# Reading a nanobody interface, one substitution at a time

The target is a C40 family peptidase from Flavobacteriia; the sequence shown may be one domain of it. The binder is a nanobody, a single antibody domain that meets its target mainly through three loops, CDR1, CDR2 and CDR3. Residues are numbered sequentially along each chain shown, not by an antibody scheme.

Target sequence: MTNIQLFLKNILLKRIVVSFFFSTIIFFNSFTQENSLLDTLKKANNSNQVDVLITYAKKYLGTPYRSAGTTPSGFDCSGFISFVFSNFGIPLVHSSYGMAEFGETVKLADIRPGDLMFFKGRNVNSSRIGHVAMVVDVKEDGIYFIHSSSSNGVIINNFKTSKYYIARYVTTKRLDFGQKFQKK

Starting binder sequence: QVQLVESGGGLVQAGGSLKVSCAASGRGVSRSILAWFRQAPGKEREFVSGIGVHGGTQYADSVKGRFTISRDNTKNTVSLQMDSLKPEDTAVYYCAAIVWVVGRRRTFEPTDYWGQGTQVTVSS

Structure prediction before any mutation:
Amino acid sequence: MTNIQLFLKNILLKRIVVSFFFSTIIFFNSFTQENSLLDTLKKANNSNQVDVLITYAKKYLGTPYRSAGTTPSGFDCSGFISFVFSNFGIPLVHSSYGMAEFGETVKLADIRPGDLMFFKGRNVNSSRIGHVAMVVDVKEDGIYFIHSSSSNGVIINNFKTSKYYIARYVTTKRLDFGQKFQKK
Amino acid sequence: QVQLVESGGGLVQAGGSLKVSCAASGRGVSRSILAWFRQAPGKEREFVSGIGVHGGTQYADSVKGRFTISRDNTKNTVSLQMDSLKPEDTAVYYCAAIVWVVGRRRTFEPTDYWGQGTQVTVSS
Repeated sequence: MTNIQLFLKNILLKRIVVSFFFSTIIFFNSFTQENSLLDTLKKANNSNQVDVLITYAKKYLGTPYRSAGTTPSGFDCSGFISFVFSNFGIPLVHSSYGMAEFGETVKLADIRPGDLMFFKGRNVNSSRIGHVAMVVDVKEDGIYFIHSSSSNGVIINNFKTSKYYIARYVTTKRLDFGQKFQKK
Repeated sequence: QVQLVESGGGLVQAGGSLKVSCAASGRGVSRSILAWFRQAPGKEREFVSGIGVHGGTQYADSVKGRFTISRDNTKNTVSLQMDSLKPEDTAVYYCAAIVWVVGRRRTFEPTDYWGQGTQVTVSS
């Protein structure tokens, strides 16, 4: 076996090893580049997805109530929540009853910002959902939620100090969005 | 399916201005978040600016006060006006869209779409 044949064999082996490393590097880089646009938007704001929703919702504090309203000229309860989520392209139905079909049920003790609270309507003797609000803060002194109320328009109330809403409370739902973000 | 086509890139001197535009088409475009990203050679793609369905805007800190995003839902276009350009703004600029759909198990599942990009070069 000549020195030339040994040299050619070593060159061929080095080509195989280099090709294997390039393939590994390419796969790793492709994995890191599959982040969703929503995650990137959250990172650019230095806010999580929930904080962005809450900040946007608070821009509309003081907006008057309007039956069937879905715009900043006036909102009903589900129209406000639907409008806030629609700015981010999230397609919530304009119905508090329909919104309650989404997400996981959350115990009141486990409630956190971004959760949707659902309440009875005018008739406390009915089990029907007629009102919806979004949790904006949870403190030792209460659960703060933003909603369009028929009497005050878009306001923040404290659940702990509201006999009206305590008596009408039905359930809390935590929406599940961004399942593509399950990469840990 | 959403398609995005960027235009308006080019060469500009530092301190100059340039407008890039994106023509968007497909189901759900009017209900989508639209954004601009950029990628300089040897760097990761970075967020530049985004605009919500109702016109709420967001900007990266590096471009605040110099760049202005706008959308026209009648023409299905998103534009980025870039003023006071710096050599550091040199990149391929990508238009992006996110469309949410209701998935199985009543989840909200995002799909993101990307244009092919337009080159912006800022000479010193």

No binding has been measured here: every structure and every outcome is a computed prediction.

## The site

The target offers a largely greasy surface with polar spots. Leu37, Thr40 and Leu41 lie on one helix, and Phe83, Ser86, Asn87 and Phe88 on another. Beside them, loops supply Gly89, Ile90, Pro91, Leu92, Phe102 and the stretch from Leu175 to Gly178, while Glu101 adds a negative charge.

In the starting design, the binder's CDR2 residues Val53 and His54 sit over Ser86 and Asn87. Its CDR3 covers much of the rest: Phe108 reaches Ile90, Pro91, Leu92, Phe102, Leu175 and Phe177, while Arg106 lies against Glu101 and Phe102. Ile33 in CDR1 meets Phe88, and framework residues Phe37 and Phe47 rest on the Leu37–Leu41 helix.

Each round below tries one or more substitutions on the running best, the most favored design so far.

## Round 1: Gly52→Ile

Gly52 sits in CDR2, where it only grazes the target's Asn87. Isoleucine puts a bulky, greasy side chain in place of none at all.

The Gly52→Ile variant shows reduced predicted binding to the target, so the starting design remains the running best. The variant has no reliably predicted placement, and no new contacts can be read. One plausible reason is size: the added bulk may crowd a tight spot beside Asn87.

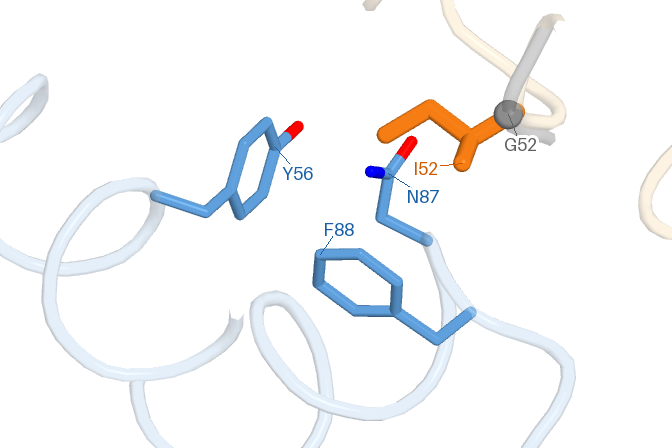
Close-up of Gly52→Ile near target residues Tyr56, Asn87 and Phe88, with the old side chain in gray, the new one in orange and the target in blue. Here and below, any dashes link polar atoms that lie close in one sampled model; the text follows the consensus of the predictions, so the two can differ.

## Round 2: Pro110→Ile

Pro110, late in CDR3, rests against the target's Gly178. The substitution exchanges one nonpolar side chain for another of different shape.

Pro110→Ile appears detrimental to predicted binding, and the running best is unchanged. Again the variant's position on the target is uncertain. Since both side chains are nonpolar, a change in polarity is an unlikely cause; the contacts leave the result unexplained.

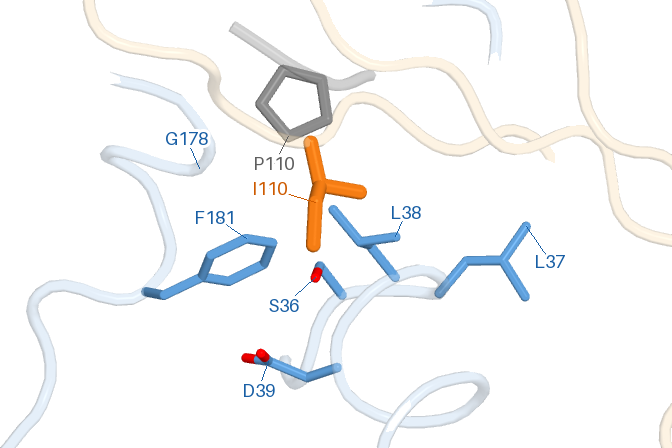
Close-up of Pro110→Ile near target residues Leu37, Leu38 and Gly178.

## Round 3: Ala35→Val, Val102→Ile, Phe108→Met

Three substitutions arrive together. Ala35, in CDR1, lightly touches the target's Leu37. Val102, in CDR3, packs against Phe102. Phe108, also in CDR3, fills the greasy area formed by Ile90, Pro91, Leu92, Phe102, Leu175 and Phe177, and its backbone hydrogen-bonds with the backbones of Asp176 and Gly178.

With all three installed, the binder is predicted to prove a far inferior one, and the running best stands. No dependable arrangement emerges for any of the new side chains. Losing the aromatic ring at 108 may contribute, but the round cannot separate it from the other two changes.

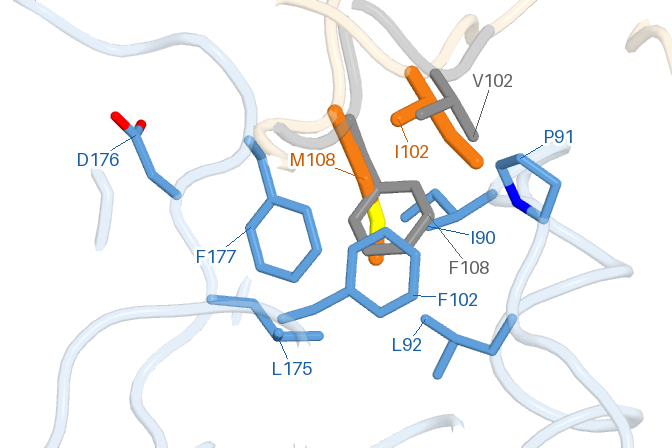
Close-up of Val102→Ile and Phe108→Met near target residues Ile90, Pro91, Phe102 and Leu175.

## Round 4: Gly56→Val

Gly56 is another CDR2 glycine that barely meets the target's Asn87. Valine gives this position a compact, nonpolar side chain.

The Gly56→Val variant is thought to leave this binder better able to bind the target, as far as prediction can tell. It becomes the running best. Val56 now packs against Tyr56 and Asn87, and the binder shifts slightly on the surface. Nearby, the binder's His54 gains a hydrogen bond to Tyr56 and packing against Ser86, while giving up its hydrogen bond to the backbone of Phe83. The likely benefit is the extra nonpolar contact where glycine had nothing to offer.

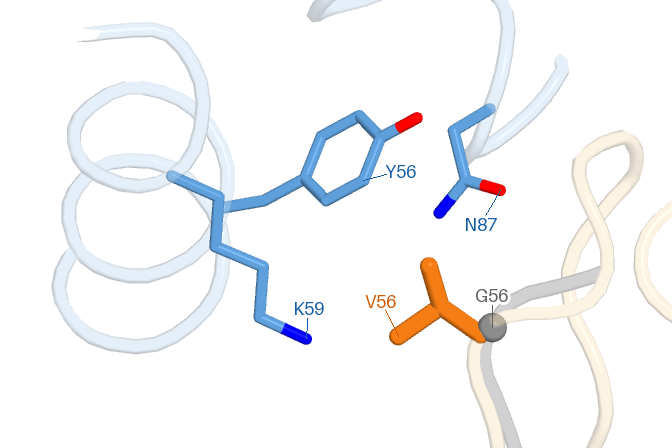
Close-up of Gly56→Val near target residues Tyr56, Lys59 and Asn87.

## Round 5: His54→Phe

In the running best, the side chain of CDR2 residue His54 hydrogen-bonds to the target's Tyr56 and Ser86. It also packs among Tyr56, Phe83, Ser86 and Asn87, and its backbone hydrogen-bonds to Asn87. Phenylalanine keeps an aromatic ring but removes the polar atoms.

Under His54→Phe, binding to the target is predicted to be far worse, so Val56 is carried forward without this change. The variant cannot be placed with confidence. A reasonable inference is that phenylalanine's side chain cannot replace histidine's hydrogen bonds to Tyr56 and Ser86.

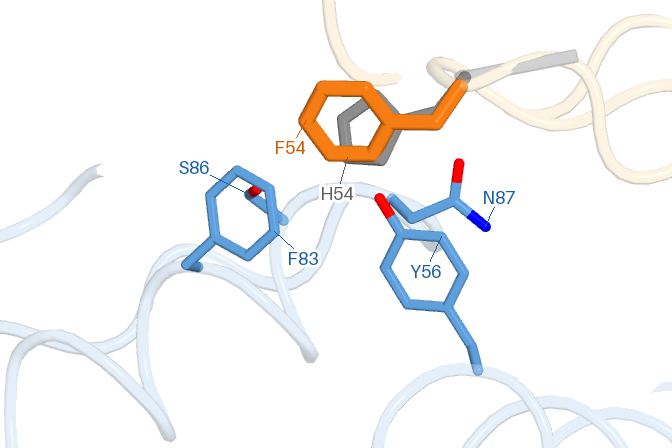
Close-up of His54→Phe near target residues Tyr56, Phe83, Ser86 and Asn87.

## Round 6: Thr107→Tyr

Thr107 lies in CDR3 between two residues with broad contacts, yet it only brushes the target's Phe102 itself. Tyrosine is much larger and aromatic.

Predicted affinity of the binder for the target following Thr107→Tyr, with the running best as reference, decreases. The running best holds. Tyr107 finds no lasting contact, and the whole binder moves. The larger side chain may disturb its neighbors without earning a contact of its own.

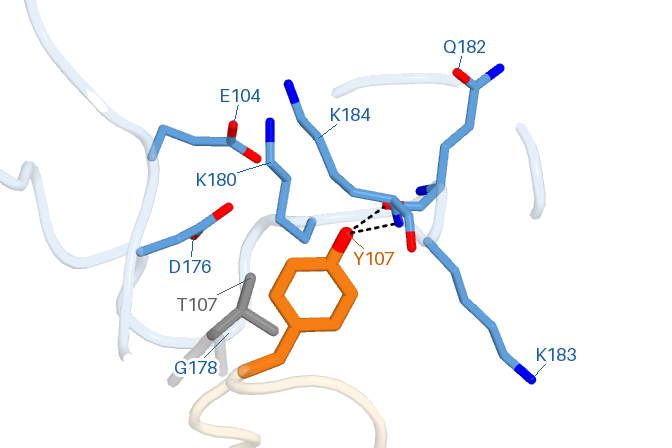
Close-up of Thr107→Tyr near target residues Glu104, Asp176 and Gly178.

## Round 7: His54→Leu, Gln58→Ser, Phe108→Trp

This round joins two CDR2 substitutions to one in CDR3. His54 still makes its hydrogen bonds to Tyr56 and Ser86; Gln58 lightly touches Leu41, Asn45 and Val52; Phe108 occupies its greasy area between Ile90 and Phe177.

The triple variant shows strongly reduced predicted binding to the target, and none of its changes is kept. Its contacts cannot be read with confidence. Leucine, like phenylalanine, cannot form side-chain hydrogen bonds at 54, which may be part of the problem. Whether tryptophan is too large at 108 remains open, because the changes came together.

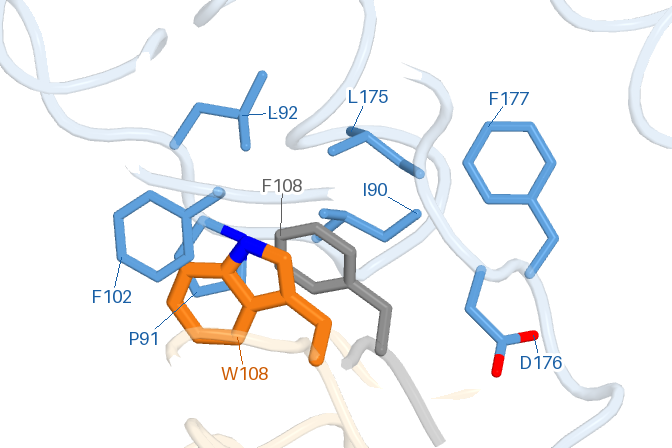
Close-up of Phe108→Trp near target residues Ile90, Leu92, Phe102 and Phe177.

## Round 8: Arg106→Ile

Arg106, in CDR3, forms a salt bridge with the target's Glu101 and packs against Glu101 and Phe102. Isoleucine is nonpolar and uncharged.

Arg106→Ile appears highly detrimental to predicted binding, leaving the running best in place. Ile106 merely grazes Gly103, and the binder shifts. The probable cause is that a nonpolar side chain leaves the negative charge of Glu101 without a partner.

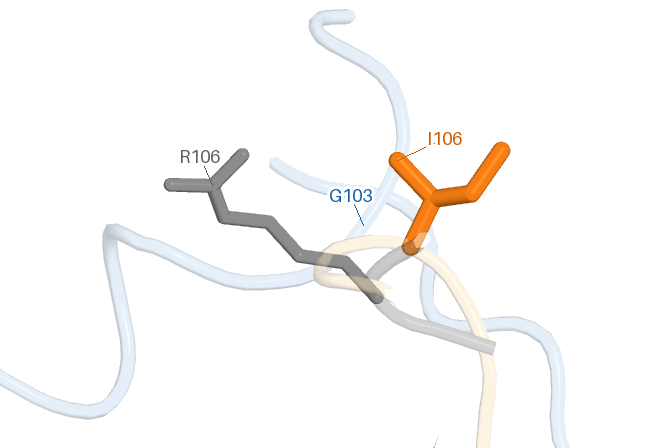
Close-up of Arg106→Ile near target residue Gly103, with the old binder laid onto the new pose.

## Round 9: His54→Glu

Position 54 returns, this time with a side chain that can hydrogen-bond but normally carries a negative charge. The histidine it replaces has the same contacts with Tyr56, Phe83, Ser86 and Asn87 as before.

With His54→Glu installed, the binder is expected to prove a far inferior one, and His54 stays. No trustworthy set of new contacts is available. Hydrogen-bonding ability alone therefore seems insufficient here; glutamate's charge may sit poorly beside the aromatic Tyr56 and Phe83.

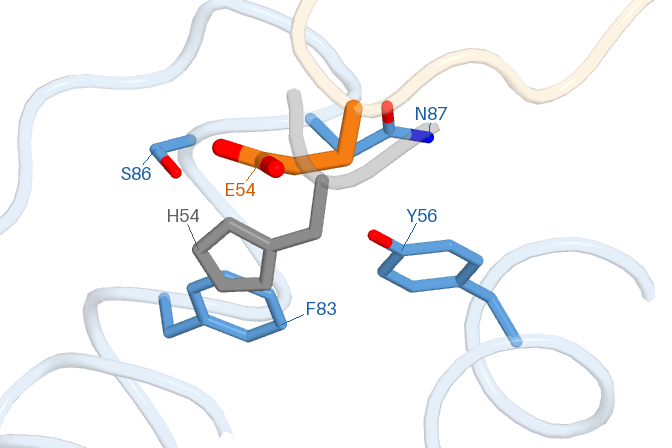
Close-up of His54→Glu near target residues Tyr56, Phe83, Ser86 and Asn87.

## Round 10: Arg31→Gln, Ile98→Val, Phe108→Leu

Arg31, in CDR1, grazes the target's Gly89. Ile98, in CDR3, packs on Leu37. Phe108 again spans the greasy area from Ile90 to Phe177. All three change at once.

The combined variant is thought to leave this binder less able to bind the target, by prediction, and the running best is retained. Gln31 and Val98 keep the contacts of their predecessors, but Leu108 retains only Pro91 and Phe102. The binder also shifts, losing Phe47's packing on Ala44 and Val53's backbone hydrogen bond to Asn87. The smaller, non-aromatic side chain at 108 plausibly covers less surface, though the shared round prevents firm blame.

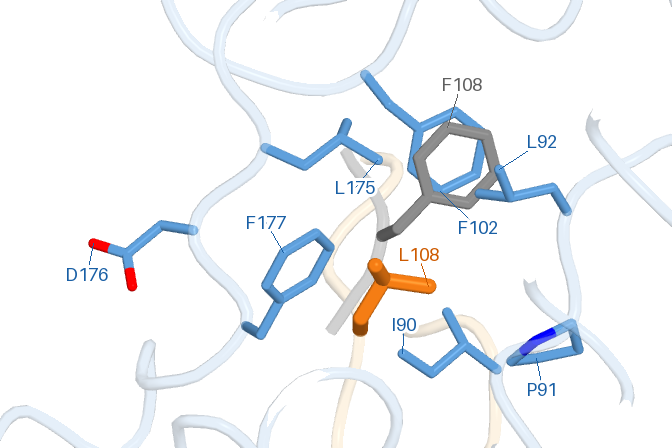
Close-up of Phe108→Leu near target residues Ile90, Pro91, Leu92 and Phe102.

## Round 11: Ala35→Leu, Arg106→His, Asp112→Ala

Ala35 packs on the target's Leu37. Arg106 holds its salt bridge with Glu101 and its packing against Phe102. Asp112, at the end of CDR3, packs on Ser36 and Leu37, and its side chain hydrogen-bonds to the backbone of Leu37.

Under these three substitutions, binding to the target is predicted to be far better, and all three enter the running best. His106 hydrogen-bonds to Glu101 and still packs on Glu101 and Phe102. Leu35 lightly touches Leu41 and Ala44, and Ala112 lightly touches Leu41. As the binder shifts, Ile98 gains packing on Leu41, while Phe37 loses Leu37 and Phe47 loses Leu41. Histidine evidently can preserve a polar link to Glu101, but the gain belongs to the trio: nothing here isolates one contributor.

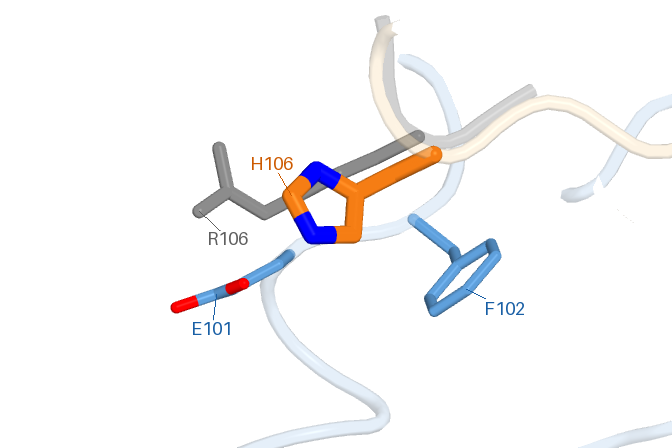
Close-up of Arg106→His near target residues Glu101 and Phe102.

## Round 12: Ile98→Glu, Val102→Ala, Phe108→Ile

All three positions are in CDR3. Ile98 now packs on Leu41, Val102 on Phe102, and Phe108 on Ile90, Pro91, Leu92, Phe102 and Leu175.

Predicted affinity for the target following this trio, with the running best as reference, decreases sharply. The running best is untouched. The variant's placement is too uncertain to yield contacts. Putting a charge opposite greasy Leu41 is one likely fault, but its share cannot be separated from the losses of size at 102 and aromaticity at 108.

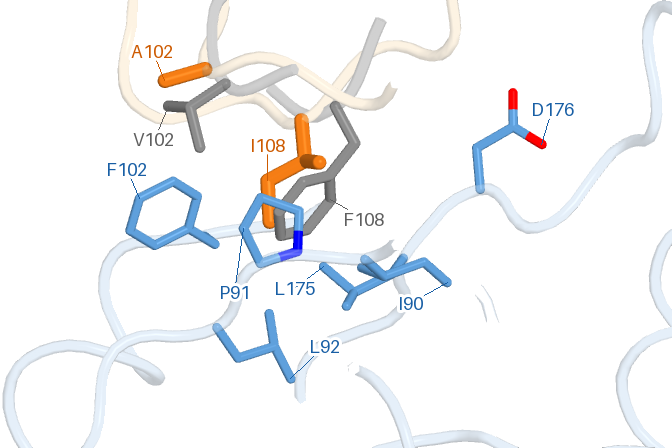
Close-up of Val102→Ala and Phe108→Ile near target residues Ile90, Leu92, Phe102 and Leu175.

## Round 13: Arg31→His, Phe108→His, Ala112→Val

Arg31 barely meets Gly89, and Ala112 barely meets Leu41. Phe108 retains its broad nonpolar contacts. Histidine at 108 would keep a ring but make it smaller and more polar.

The triple variant shows markedly reduced predicted binding to the target, and none of it is carried forward. No new contact is predicted with confidence. A polar ring may be a poor match for the surroundings of Ile90, Leu92 and Leu175, although the other two changes could also contribute.

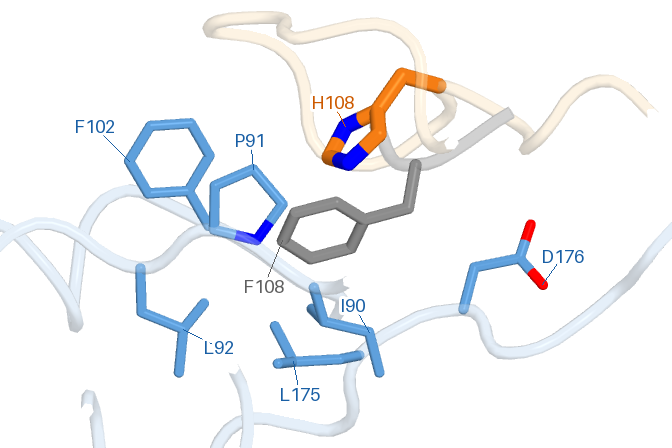
Close-up of Phe108→His near target residues Ile90, Leu92, Phe102 and Leu175.

## Round 14: Gly50→Gln

Gly50, at the start of CDR2, has no lasting contact with the target. Glutamine adds a longer, polar side chain.

Gly50→Gln appears beneficial to predicted binding and becomes part of the running best. Gln50 lightly touches the target's Gln49. Two polar side chains are compatible neighbors, but so slight a contact only partly accounts for the improvement.

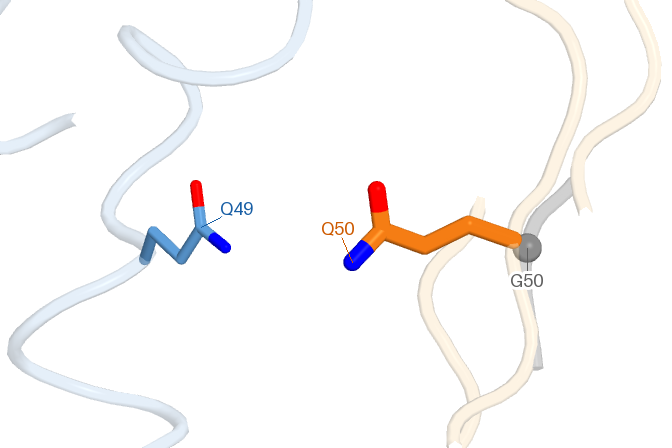
Close-up of Gly50→Gln near target residue Gln49.

## Round 15: Gly55→Gln

Gly55, in CDR2 between His54 and Val56, just reaches the target's Asn87. The same glycine-to-glutamine exchange is now tried here.

With Gly55→Gln installed, the binder is predicted to prove about equivalent, and the running best keeps Gly55. Gln55 has the same faint contact with Asn87. The longer side chain seems to gain no additional hold on the target, which fits the neutral result.

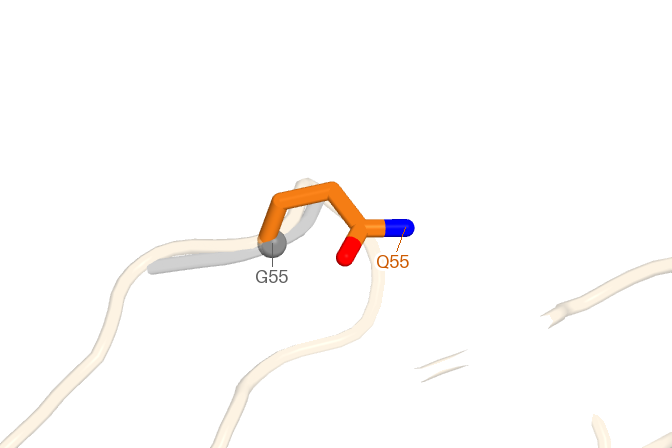
Close-up of Gly55→Gln, with no target residue close enough to be drawn.

## Round 16: Gln58→Ile

Gln58, toward the end of CDR2, packs on the target's Val52. Isoleucine makes the side chain nonpolar.

The Gln58→Ile variant is thought to leave this binder about as able to bind the target, according to prediction; Gln58 remains in the running best. Ile58 also packs on Val52, while the binder's Gln50 gains a hydrogen bond to Asn45. The preserved packing offers a simple explanation for the similar outcome.

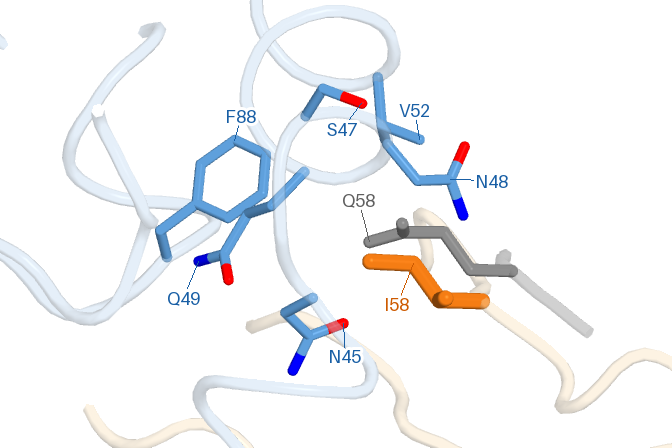
Close-up of Gln58→Ile near target residues Asn45, Gln49 and Val52.

## Round 17: Ile33→Phe

Ile33, in CDR1, packs on the target's Phe88. Phenylalanine is larger and could place one aromatic ring near another.

Under Ile33→Phe, binding to the target is predicted to be worse, so Ile33 stays. Phe33 still packs on Phe88, and the listed contacts do not explain the drop. The larger ring may simply fit less well.

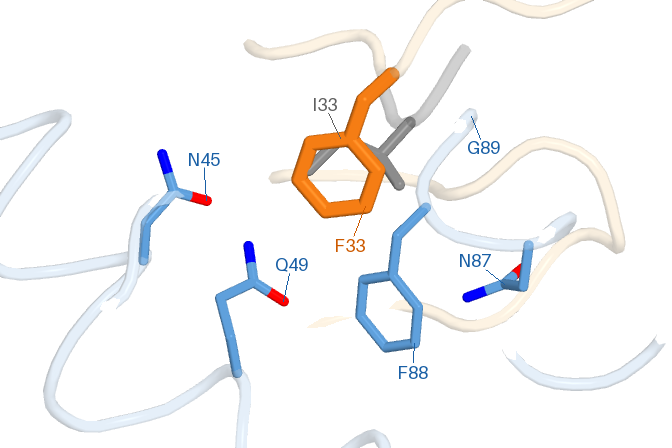
Close-up of Ile33→Phe near target residues Asn87, Phe88 and Gly89.

## Round 18: Arg31→Lys

Arg31, in CDR1, still only grazes the target's Gly89. Lysine retains the positive charge on a different side chain.

Predicted affinity for the target following Arg31→Lys, with the running best as reference, is essentially maintained. The running best keeps Arg31. Lys31 makes the same faint contact, consistent with a position that contributes little directly.

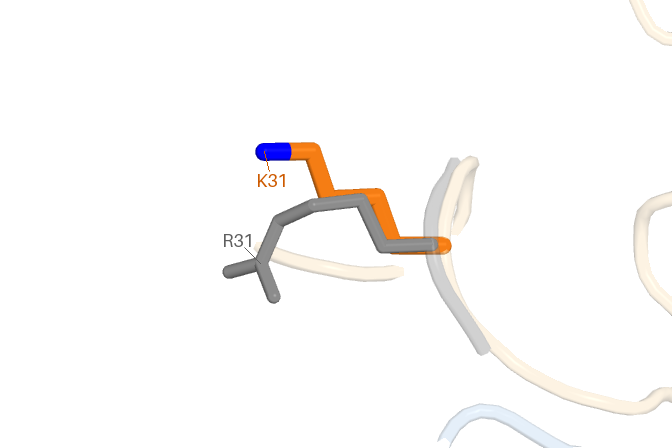
Close-up of Arg31→Lys, with no target residue close enough to be drawn.

## The overall best design

The overall best is the design from round 14, carrying Leu35, Gln50, Val56, His106 and Ala112. It is predicted to bind far better than the starting design.

Final binder sequence: QVQLVESGGGLVQAGGSLKVSCAASGRGVSRSILLWFRQAPGKEREFVSQIGVHGVTQYADSVKGRFTISRDNTKNTVSLQMDSLKPEDTAVYYCAAIVWVVGRRHTFEPTAYWGQGTQVTVSS

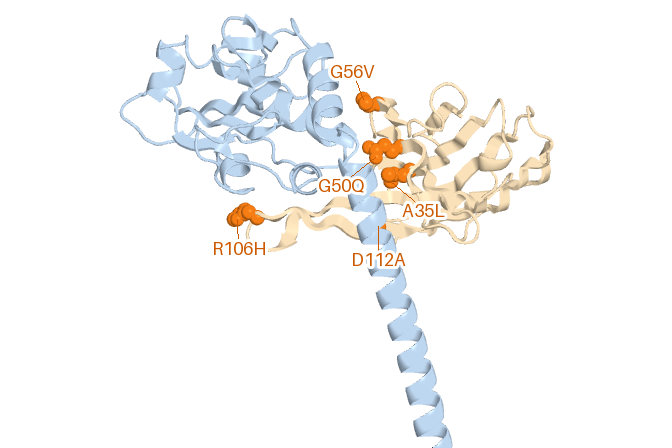
The whole final complex, with the target in pale blue, the binder in pale orange and the side chains that differ from the start as orange spheres.

## What this target wants from a binder

The predictions favor a binder that matches the greasy surface with nonpolar side chains and answers its polar spots precisely. At CDR2 position 54, histidine is the clearest requirement: it both hydrogen-bonds and packs around Tyr56 and Ser86. Phenylalanine and glutamate each fail alone, and leucine fails in a group. Valine at 56 adds useful nonpolar contact, yet bulk is not welcome everywhere in CDR2, as isoleucine at 52 shows.

In CDR3, position 106 should keep a polar partner for Glu101 that also packs on Phe102. Arginine and histidine both do this; isoleucine does not. Phenylalanine at 108 is the best-supported choice for the area around Ile90, Pro91, Leu92, Phe102 and Leu175. Every replacement tried there accompanies a loss, but always alongside other changes, so the case is strong rather than settled. Ile98 and Val102 also look worth keeping, with the same caution. Pro110 and Thr107 are better left alone.

Elsewhere, isoleucine at 33 is favored over phenylalanine, and glutamine at 50 helps modestly understood contacts near Gln49. Leu35 and Ala112 belong to a successful trio, so their separate value is unknown. Positions 31, 55 and 58 tolerate lysine, glutamine and isoleucine respectively, making them better places for variation than for large expected gains. Above all, the predictions advise against removing the polar partners of Tyr56, Ser86 and Glu101, or trading away the broad aromatic contact at 108.